# Reshaping a nanobody's loops against a histidine kinase

The starting design is a 122-residue nanobody, modelled against a histidine kinase from Oscillospiraceae, possibly just one domain of that protein. All structures and binding outcomes here come from computation, not measurement.

Target sequence: MDTAIKDGDFQTNGSGLPVRISGAQELLQRVMFRLTVKKGSFFYDQQLGSRLYTLKGSYGNREALSETAMQMVREALKPMAEVTPLGVRAGMTGPDQLSLTVSLLADRKQMELEVLI

Starting nanobody: QVQLQESGGGLVQAGGSLRLSCAASGNLFFILSTGWYRQAPGKEREFVAGILFDGKTFYADSVKGRFTISRDNAKNTVYLQMNSLKPEDTAVYYCAVEKLLSARIGSLKYYWGQGTQVTVSS

In silico complex, binder last:
Amino acid sequence: MDTAIKDGDFQTNGSGLPVRISGAQELLQRVMFRLTVKKGSFFYDQQLGSRLYTLKGSYGNREALSETAMQMVREALKPMAEVTPLGVRAGMTGPDQLSLTVSLLADRKQMELEVLI
Amino acid sequence: QVQLQESGGGLVQAGGSLRLSCAASGNLFFILSTGWYRQAPGKEREFVAGILFDGKTFYADSVKGRFTISRDNAKNTVYLQMNSLKPEDTAVYYCAVEKLLSARIGSLKYYWGQGTQVTVSS
């Protein structure tokens, strides 16, 4: 994972300066836009984003939740030919916070991202 | 945090041109879009032009063909070239970015600049 994204904040290079954007980080940004933006809410493109926000409050069977989340991830990332979603693991990081670990293949490298709901 | 500083406004005769700049500083990761908006006295703020993370551009119908938005990533600056200006283009022009703050759903936020006055005289 090229950039750690956790707890509602992005990491910097330890100097307080923004980390420079590279090819891998540019890809990470595009993936995160499509997973975290609520589908339908982006003024310029109503199709950009995901339906993952609808899973808040759905804390039942983790396997069923993971399968539903995977469908939503595939939908959100469909326009990105350079990535292939591999799976989603669901967990709880707090009493009312759902954590989704999204595994994907990009440029023949496997990577994982965390999305919080 | 993102800070935005507009510049390049002023007084210009109808038919003239101006180039607005929006310089961004601070934490510039995960900027989804940068846009220009304007607000004339007594009116609501309105969309003028936008440029997305992938370079795609959008324009309000009232400015198509006259205004061009562009971006210089090395300078973290977005420009609005305004040609064939009309008195109805008179407004305070604001730069805004949409930035993803975190991996949390719903963390997309707008940041606004202070605005720059454009006055087009007849």

Numbering runs sequentially along each chain, without an antibody scheme.

The binder's CDR1 rests F30 and L32 against a target helix carrying Q29, M32 and F33. CDR2 covers the target's F42–Y44 loop and reaches that helix through the binder's F53. In CDR3, the backbones of A103 and I105 hydrogen-bond to target L116, on a strand.

All replacements are in the binder. Each variant is made from, and compared with, the working design, the best one so far.

## G26→I and I31→V

G26 grazes target P18, and I31 grazes target Q29 and F33. What follows from enlarging one and trimming the other?

The calculation disfavors the pair. I26 finds no lasting partner, while the binder's F30 loses target M32, F33 and its hydrogen bond to Q29. That disturbance may outweigh new contacts elsewhere, including a salt bridge from D54 to target R34.

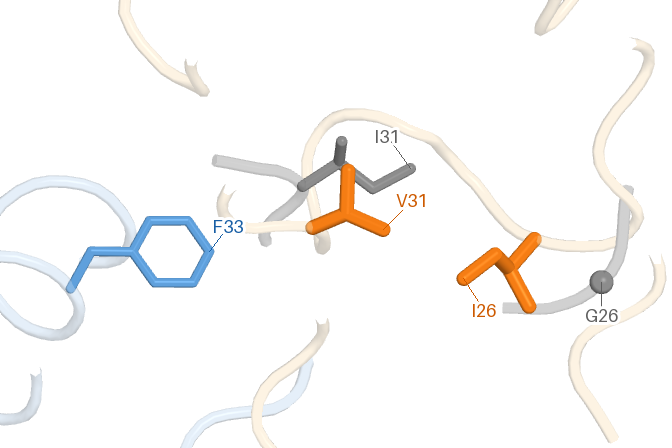
I31→V and G26→I with target F33; close-ups show old side chains in gray, new ones in orange and target residues in blue. The close-ups each come from a single predicted structure, whose polar contacts are dashed; the text follows the consensus of the predictions, so the two can differ.

## L28→K and L32→V

The binder's L28 brushes target P18, and L32 lies against target F33 and F42. Do these leucines matter?

The variant is predicted to be neutral and is not kept. K28 has no regular partner, and V32 holds target F33 but not F42. A smaller hydrophobic residue seems tolerable at 32.

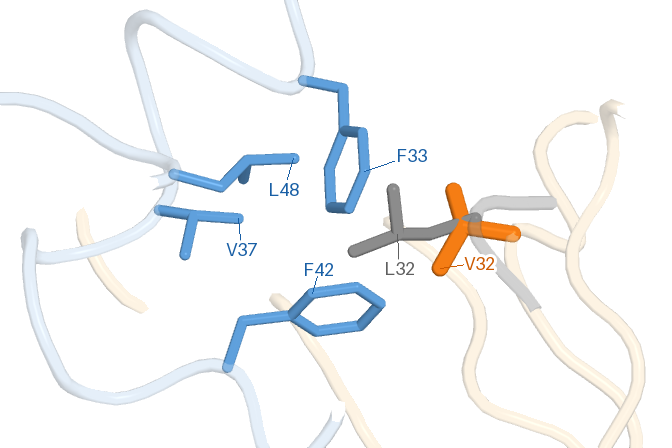
L32→V with target F33, V37, F42 and L48.

## G26→S, G35→Y, E98→D and R104→G

The glycines lightly touch target P18 and Y44, respectively; E98 meets target F42, and R104 target L116. How does this combination fare?

It is strongly disfavored, and the calculation cannot place the binder reliably. Tyrosine may crowd position 35, or glycine may loosen the strand-pairing part of CDR3, but the effects cannot be separated.

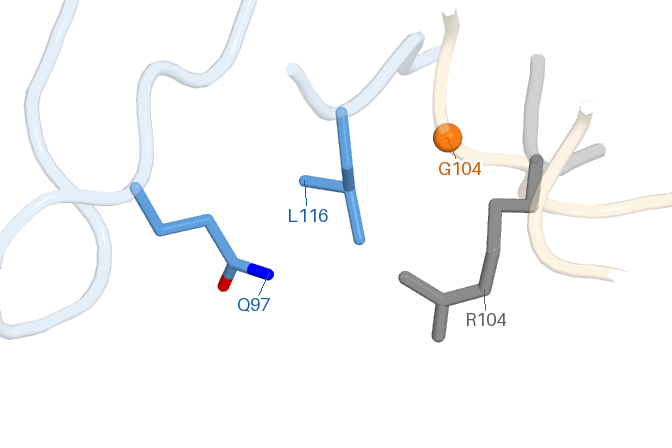
R104→G with target Q97 and L116.

## G50→N and L108→M

G50 only skims target Y44, and L108 target V37. What do these marginal positions make of new side chains?

The pair is predicted to be deleterious. N50 now lies against target Y44, M108 stays marginal, and the binder's Q1 and N27 reach target D9. These added contacts do not explain the decline.

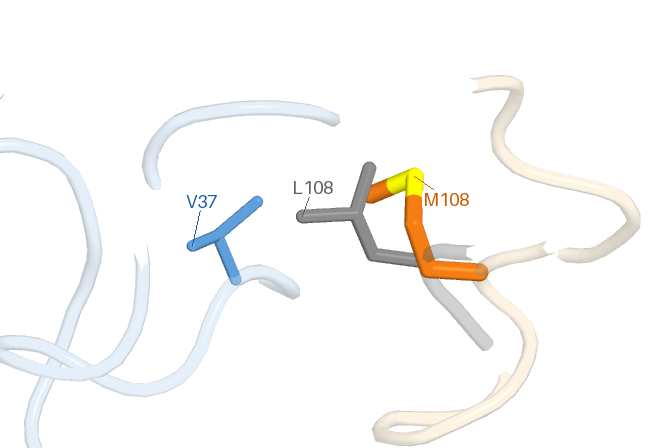
L108→M with target V37.

## F53→P and F58→Y

The binder's F53 sits among target R30, F33 and L48, and F58 rests on target Y44. What happens when one ring goes and the other gains a hydroxyl?

The calculation favors this variant, which becomes the working design. P53 makes no lasting contact and Y58 keeps target Y44. Elsewhere, L32 reaches target L48 and G106 forms a backbone hydrogen bond with target T36. These adjustments may offset the lost ring, though neither replacement can be credited alone.

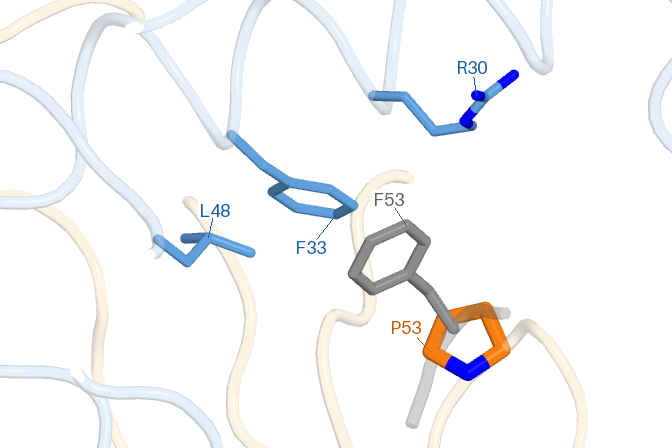
F53→P with target R30, F33 and L48.

## I105→V and L108→F

I105 contacts target T36, Y53, V115 and I117, while L108 brushes target V37 and F42. How does redistributing bulk in CDR3 turn out?

It is predicted to be beneficial, and both replacements carry forward. V105 touches target T36, K38 and Y53 and retains the backbone bond to L116. F108 spreads over target F33, T36 and V37. The ring plausibly fills space that leucine left open, while valine still suits strand pairing.

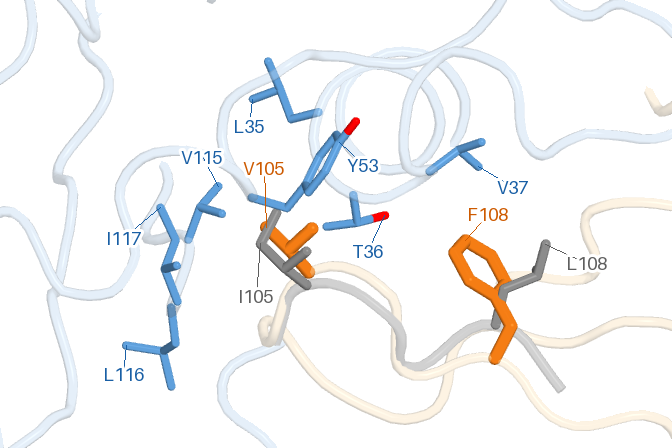
I105→V and L108→F with target T36, V37, Y53 and the V115–I117 strand.

## L100→D and G106→F

L100 nestles against target L17, M32 and T36, and G106 bonds to the backbone of target T36. What do a charge and a ring do here?

The predicted effect is severely deleterious, leaving no dependable binding arrangement. Aspartate would be costly to bury among largely nonpolar neighbors, and phenylalanine may obstruct the close backbone approach that glycine allows.

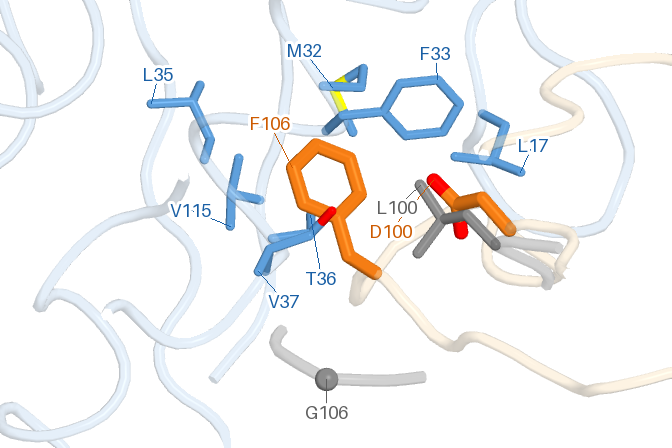
G106→F and L100→D, overlaid on the earlier pose, with target L17, M32, T36 and V37.

## F29→S and G106→H

The binder's F29 leans on target V19 and Q25, and G106 still bonds to target T36. How are these more polar residues received?

The calculation heavily disfavors them and settles on no convincing complex. Serine gives up the ring's surface, and histidine again adds bulk at 106; either could be responsible.

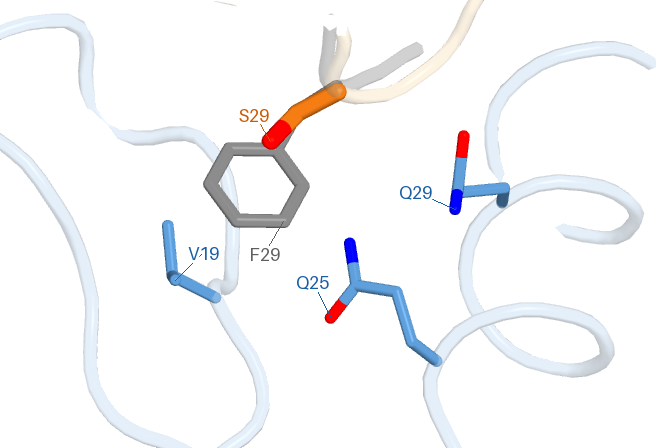
F29→S, overlaid on the earlier pose, with target V19, Q25 and Q29.

## F29→W, L32→E, L52→F and Y58→F

F29 touches target V19 and Q25, and L32 target F33 and F42. The binder's L52 meets target F42 and Y44, and Y58 shares Y44. What comes of changing CDR1 and CDR2 together?

This set is predicted to be highly deleterious, with the binder's position uncertain. Glutamate between aromatic rings is a plausible culprit, although the larger residues at 29 and 52 could also crowd the interface.

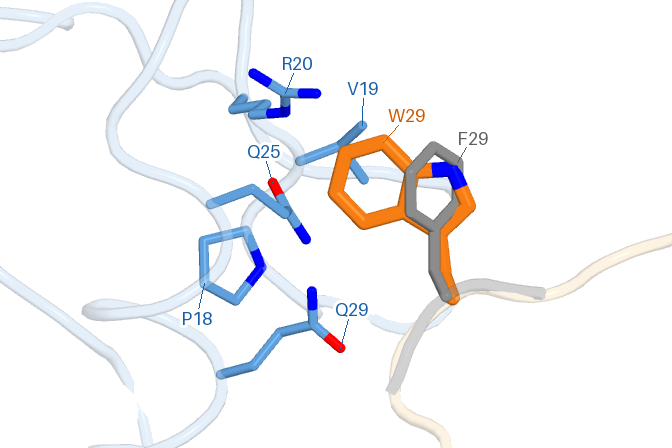
F29→W, overlaid on the earlier pose, with target P18, V19, Q25 and Q29.

## L32→N and Y58→L

L32 adjoins target F33 and F42, and Y58 adjoins target Y44. Can an amide and an aliphatic chain stand in?

The calculation sharply disfavors the pair, and no trustworthy complex emerges. Asparagine is about leucine's size but polar, so it probably suits these rings poorly. Losing the aromatic contact at 58 may add to the cost.

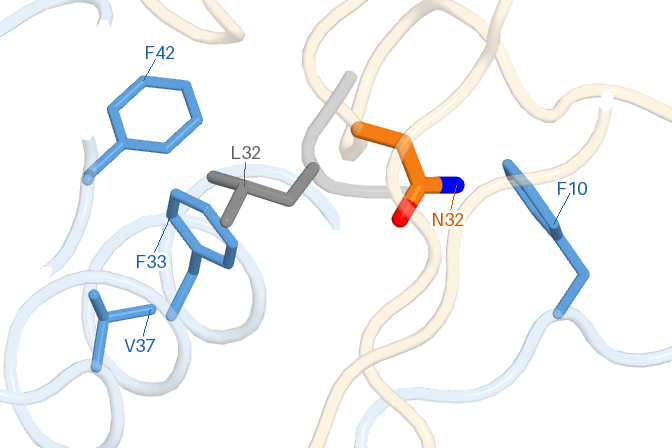
L32→N with target F10, F33, V37 and F42.

## G50→E, Y58→S, A103→L and R104→K

G50 and Y58 border target Y44. A103 makes backbone bonds to target S15 and L116, while R104 lies on target L116 and hydrogen-bonds to Q97, near the target's like-charged K56. What is the net effect?

The calculation strongly disfavors the variant and leaves its placement unresolved. Target Y44 would trade a neighboring ring for a nearby charge, and lysine may not reproduce arginine's hydrogen bond. No single cause stands out.

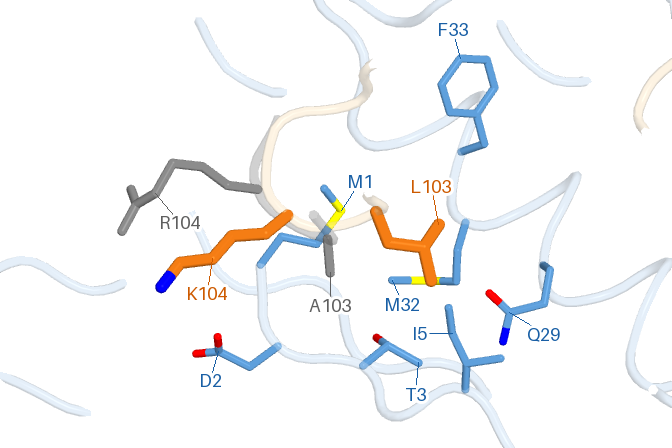
A103→L and R104→K with target residues including I5, Q29, M32 and F33.

## S33→G, L52→T, Y58→F and V105→P

The binder's S33 and L52 contact target F42 and Y44, and Y58 contacts Y44. V105 pairs with the backbone of target L116. How does the interface respond?

A large deleterious effect is predicted, without a credible binding geometry. Proline lacks the amide hydrogen used in strand pairing, and the smaller residues at 33 and 52 would cover less of the target's loop.

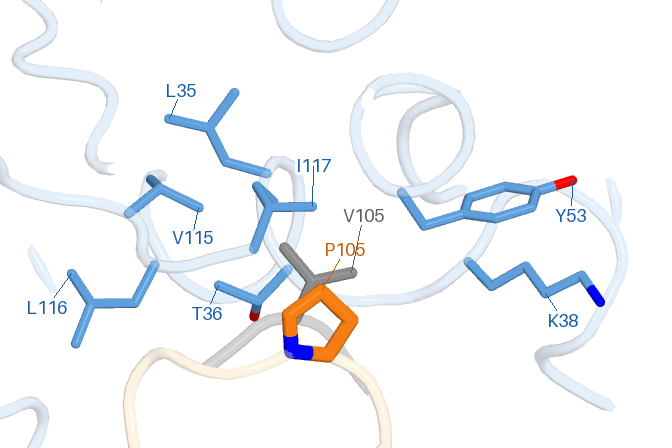
V105→P with target T36, K38, Y53 and L116.

## I31→V, P53→F, T57→L and S107→A

I31 brushes target Q29 and F33, P53 brushes target F33, and neither T57 nor S107 has a regular partner. Do such lightly engaged positions make a difference?

The variant is favored by the calculation and becomes the working design. The restored F53 lies among target R30, F33, R34 and L48, while the other new residues remain peripheral. L32 trades target F42 for V37, Y58 picks up target F42, and the binder's S33 loses its hold on that loop. The ring at 53 is the likeliest contributor, since it can cover both hydrophobic residues and arginine stems, but it is not isolated.

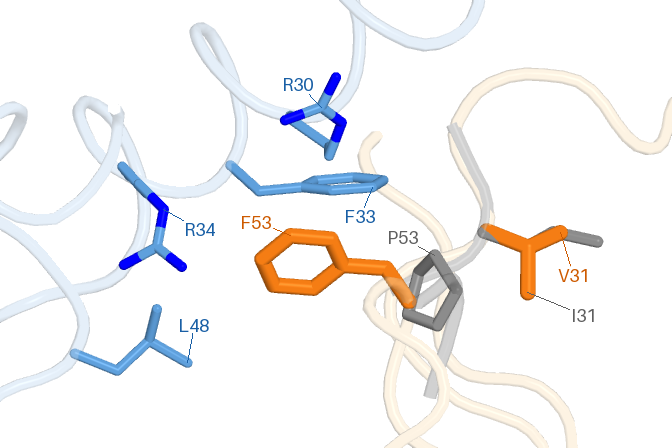
P53→F and I31→V with target R30, F33, R34 and L48.

## F30→G and V105→T

F30 contacts target L17, P18, Q29, M32 and F33, and V105 contacts target T36, K38 and Y53. What follows from removing the ring and making 105 polar?

The calculation disfavors this by a wide margin and cannot seat the binder with confidence. Glycine would leave a broad patch uncovered, and threonine puts a hydroxyl where valine offered a methyl group.

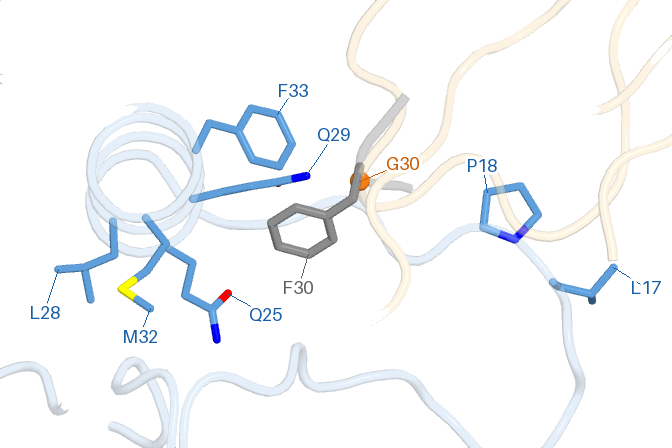
F30→G with target L17, P18, Q29, M32 and F33.

## F53→L and L101→M

F53 spans target R30, F33, R34 and L48, while L101 hydrogen-bonds to target S15 through its backbone. Are other hydrophobic residues equivalent?

The pair is predicted to be deleterious. M101 keeps its bond, but the binder's L53 shifts to target E26, Q29 and F33. Leucine seems to cover the ring's site less well, and new polar links from the binder's K56 and Y58 to target D45 do not compensate.

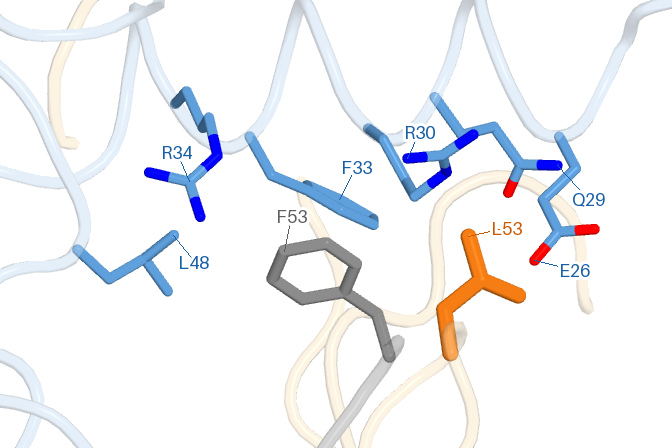
F53→L with target E26, Q29, R30, F33, R34 and L48.

## L32→H and G106→Y

L32 now touches target F33 and V37, and G106 retains its bond to target T36. How do rings fare at both positions?

They are heavily disfavored, and the modelled complex is unreliable. Every ring tried at 106 accompanies such a result, suggesting little room there, though always alongside another replacement. Histidine also makes 32 more polar.

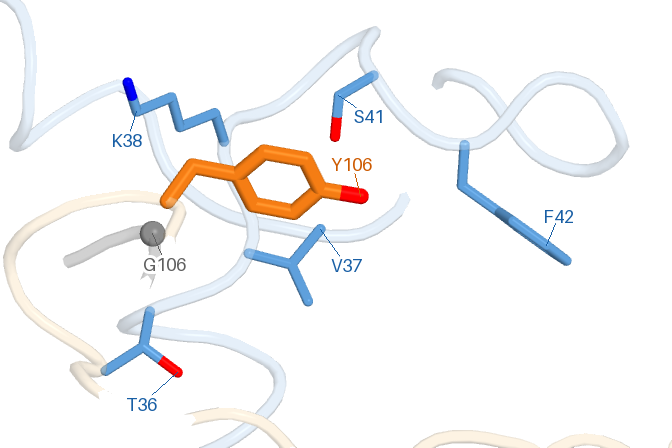
G106→Y, overlaid on the earlier pose, with target T36, V37, K38 and F42.

## D54→Y and S102→K

D54 skims target R34, and S102 skims target S15 and L17. What do larger side chains do at these edges?

The predicted effect is neutral, so the working design stands. The binder shifts, Y54 hydrogen-bonds to target D45, and K102 grazes target G8 and F10. A new hydrogen bond need not bring a net gain.

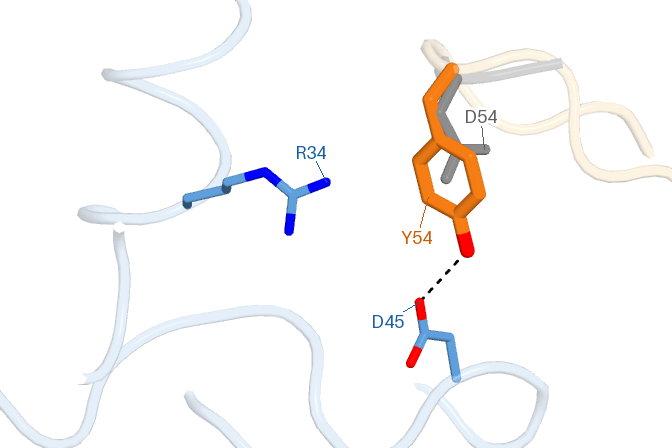
D54→Y with target R34 and D45.

## F53→I, D54→F, L100→M and V105→I

F53 covers target R30, F33, R34 and L48, with D54 at the edge of R34. L100 meets target L17 and T36, and V105 target T36, K38 and Y53. What does this hydrophobic reshuffle do?

It is predicted to be strongly deleterious. F54 takes over the ring's site, leaving I53 only target F33. M100 trades target L17 for M32 and F33, and I105 additionally reaches target L52, V115 and I117. CDR2 may be strained, but the contacts do not account for so large a decline.

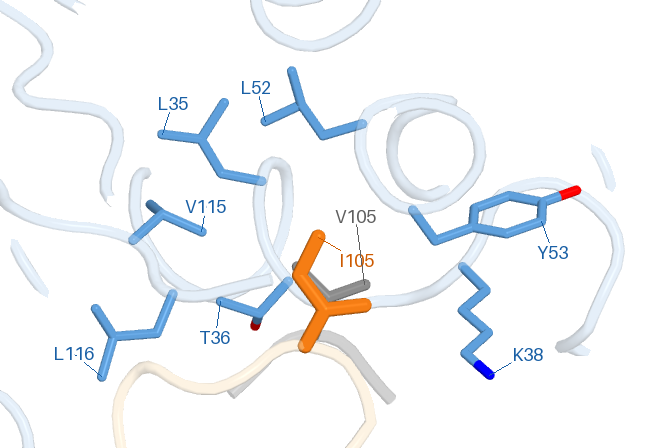
V105→I with target T36, K38, L52, Y53, V115 and L116.

## F30→W and L32→N

F30 lies across target L17, P18, Q29, M32 and F33, hydrogen-bonding to Q29 through the backbone. L32 touches target F33 and V37. How do a larger ring and an amide fit?

The calculation strongly disfavors them. W30 turns toward target I5 and F10, losing L17, P18, F33 and the hydrogen bond, and N32 keeps only target F33. The binder's F53 slips off target F33 and L48, and D54 nears the like-charged target E26. Extra bulk and polarity in CDR1 may be displacing CDR2 as well.

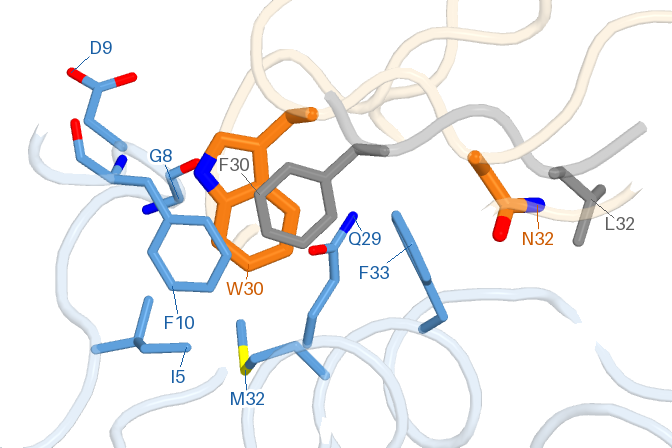
F30→W and L32→N with target I5, F10, Q29, M32 and F33.

## The resulting design

The best design overall carries I31→V, T57→L, F58→Y, I105→V, S107→A and L108→F, with F53 restored. The calculation favors it greatly over the start and models its interface with confidence.

Final nanobody: QVQLQESGGGLVQAGGSLRLSCAASGNLFFVLSTGWYRQAPGKEREFVAGILFDGKLYYADSVKGRFTISRDNAKNTVYLQMNSLKPEDTAVYYCAVEKLLSARVGAFKYYWGQGTQVTVSS

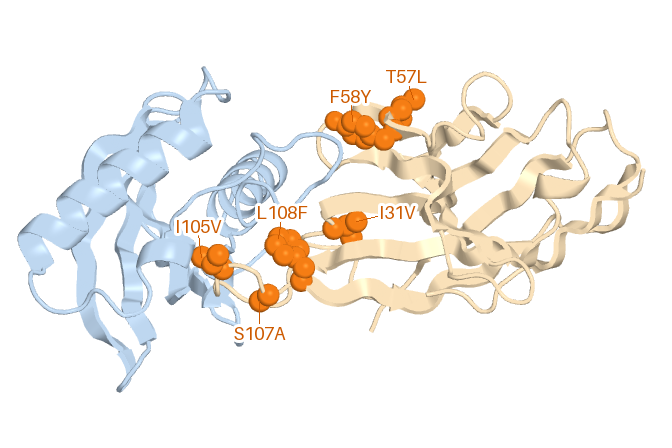
The whole final complex, with the target pale blue, the binder pale orange and side chains that differ from the start as orange spheres.

## What this target wants from a binder

The predictions favor hydrophobic cover around target F33, supplied by phenylalanines at binder positions 30, 53 and 108 and a leucine, or possibly valine, at 32. Proline at 53 is workable in one context, but the best design has the ring. The binder's L52 and Y58 cover the target's F42–Y44 loop, and L100 meets target L17 and T36.

They also favor a CDR3 that pairs backbone to backbone, with A103 and V105 bonding to target L116 and G106 to target T36. Position 105 appears to suit a branched hydrophobic residue, and 106 glycine, while R104 adds a hydrogen bond to target Q97.

Since replacements always come in groups, the cautions are inferences. The predictions argue against polar or charged residues at 32, aspartate at 100, proline at 105, rings at 106, losing the ring at 58, and drastically shrinking or enlarging F29 and F30. Added contacts alone are no guarantee of better predicted binding.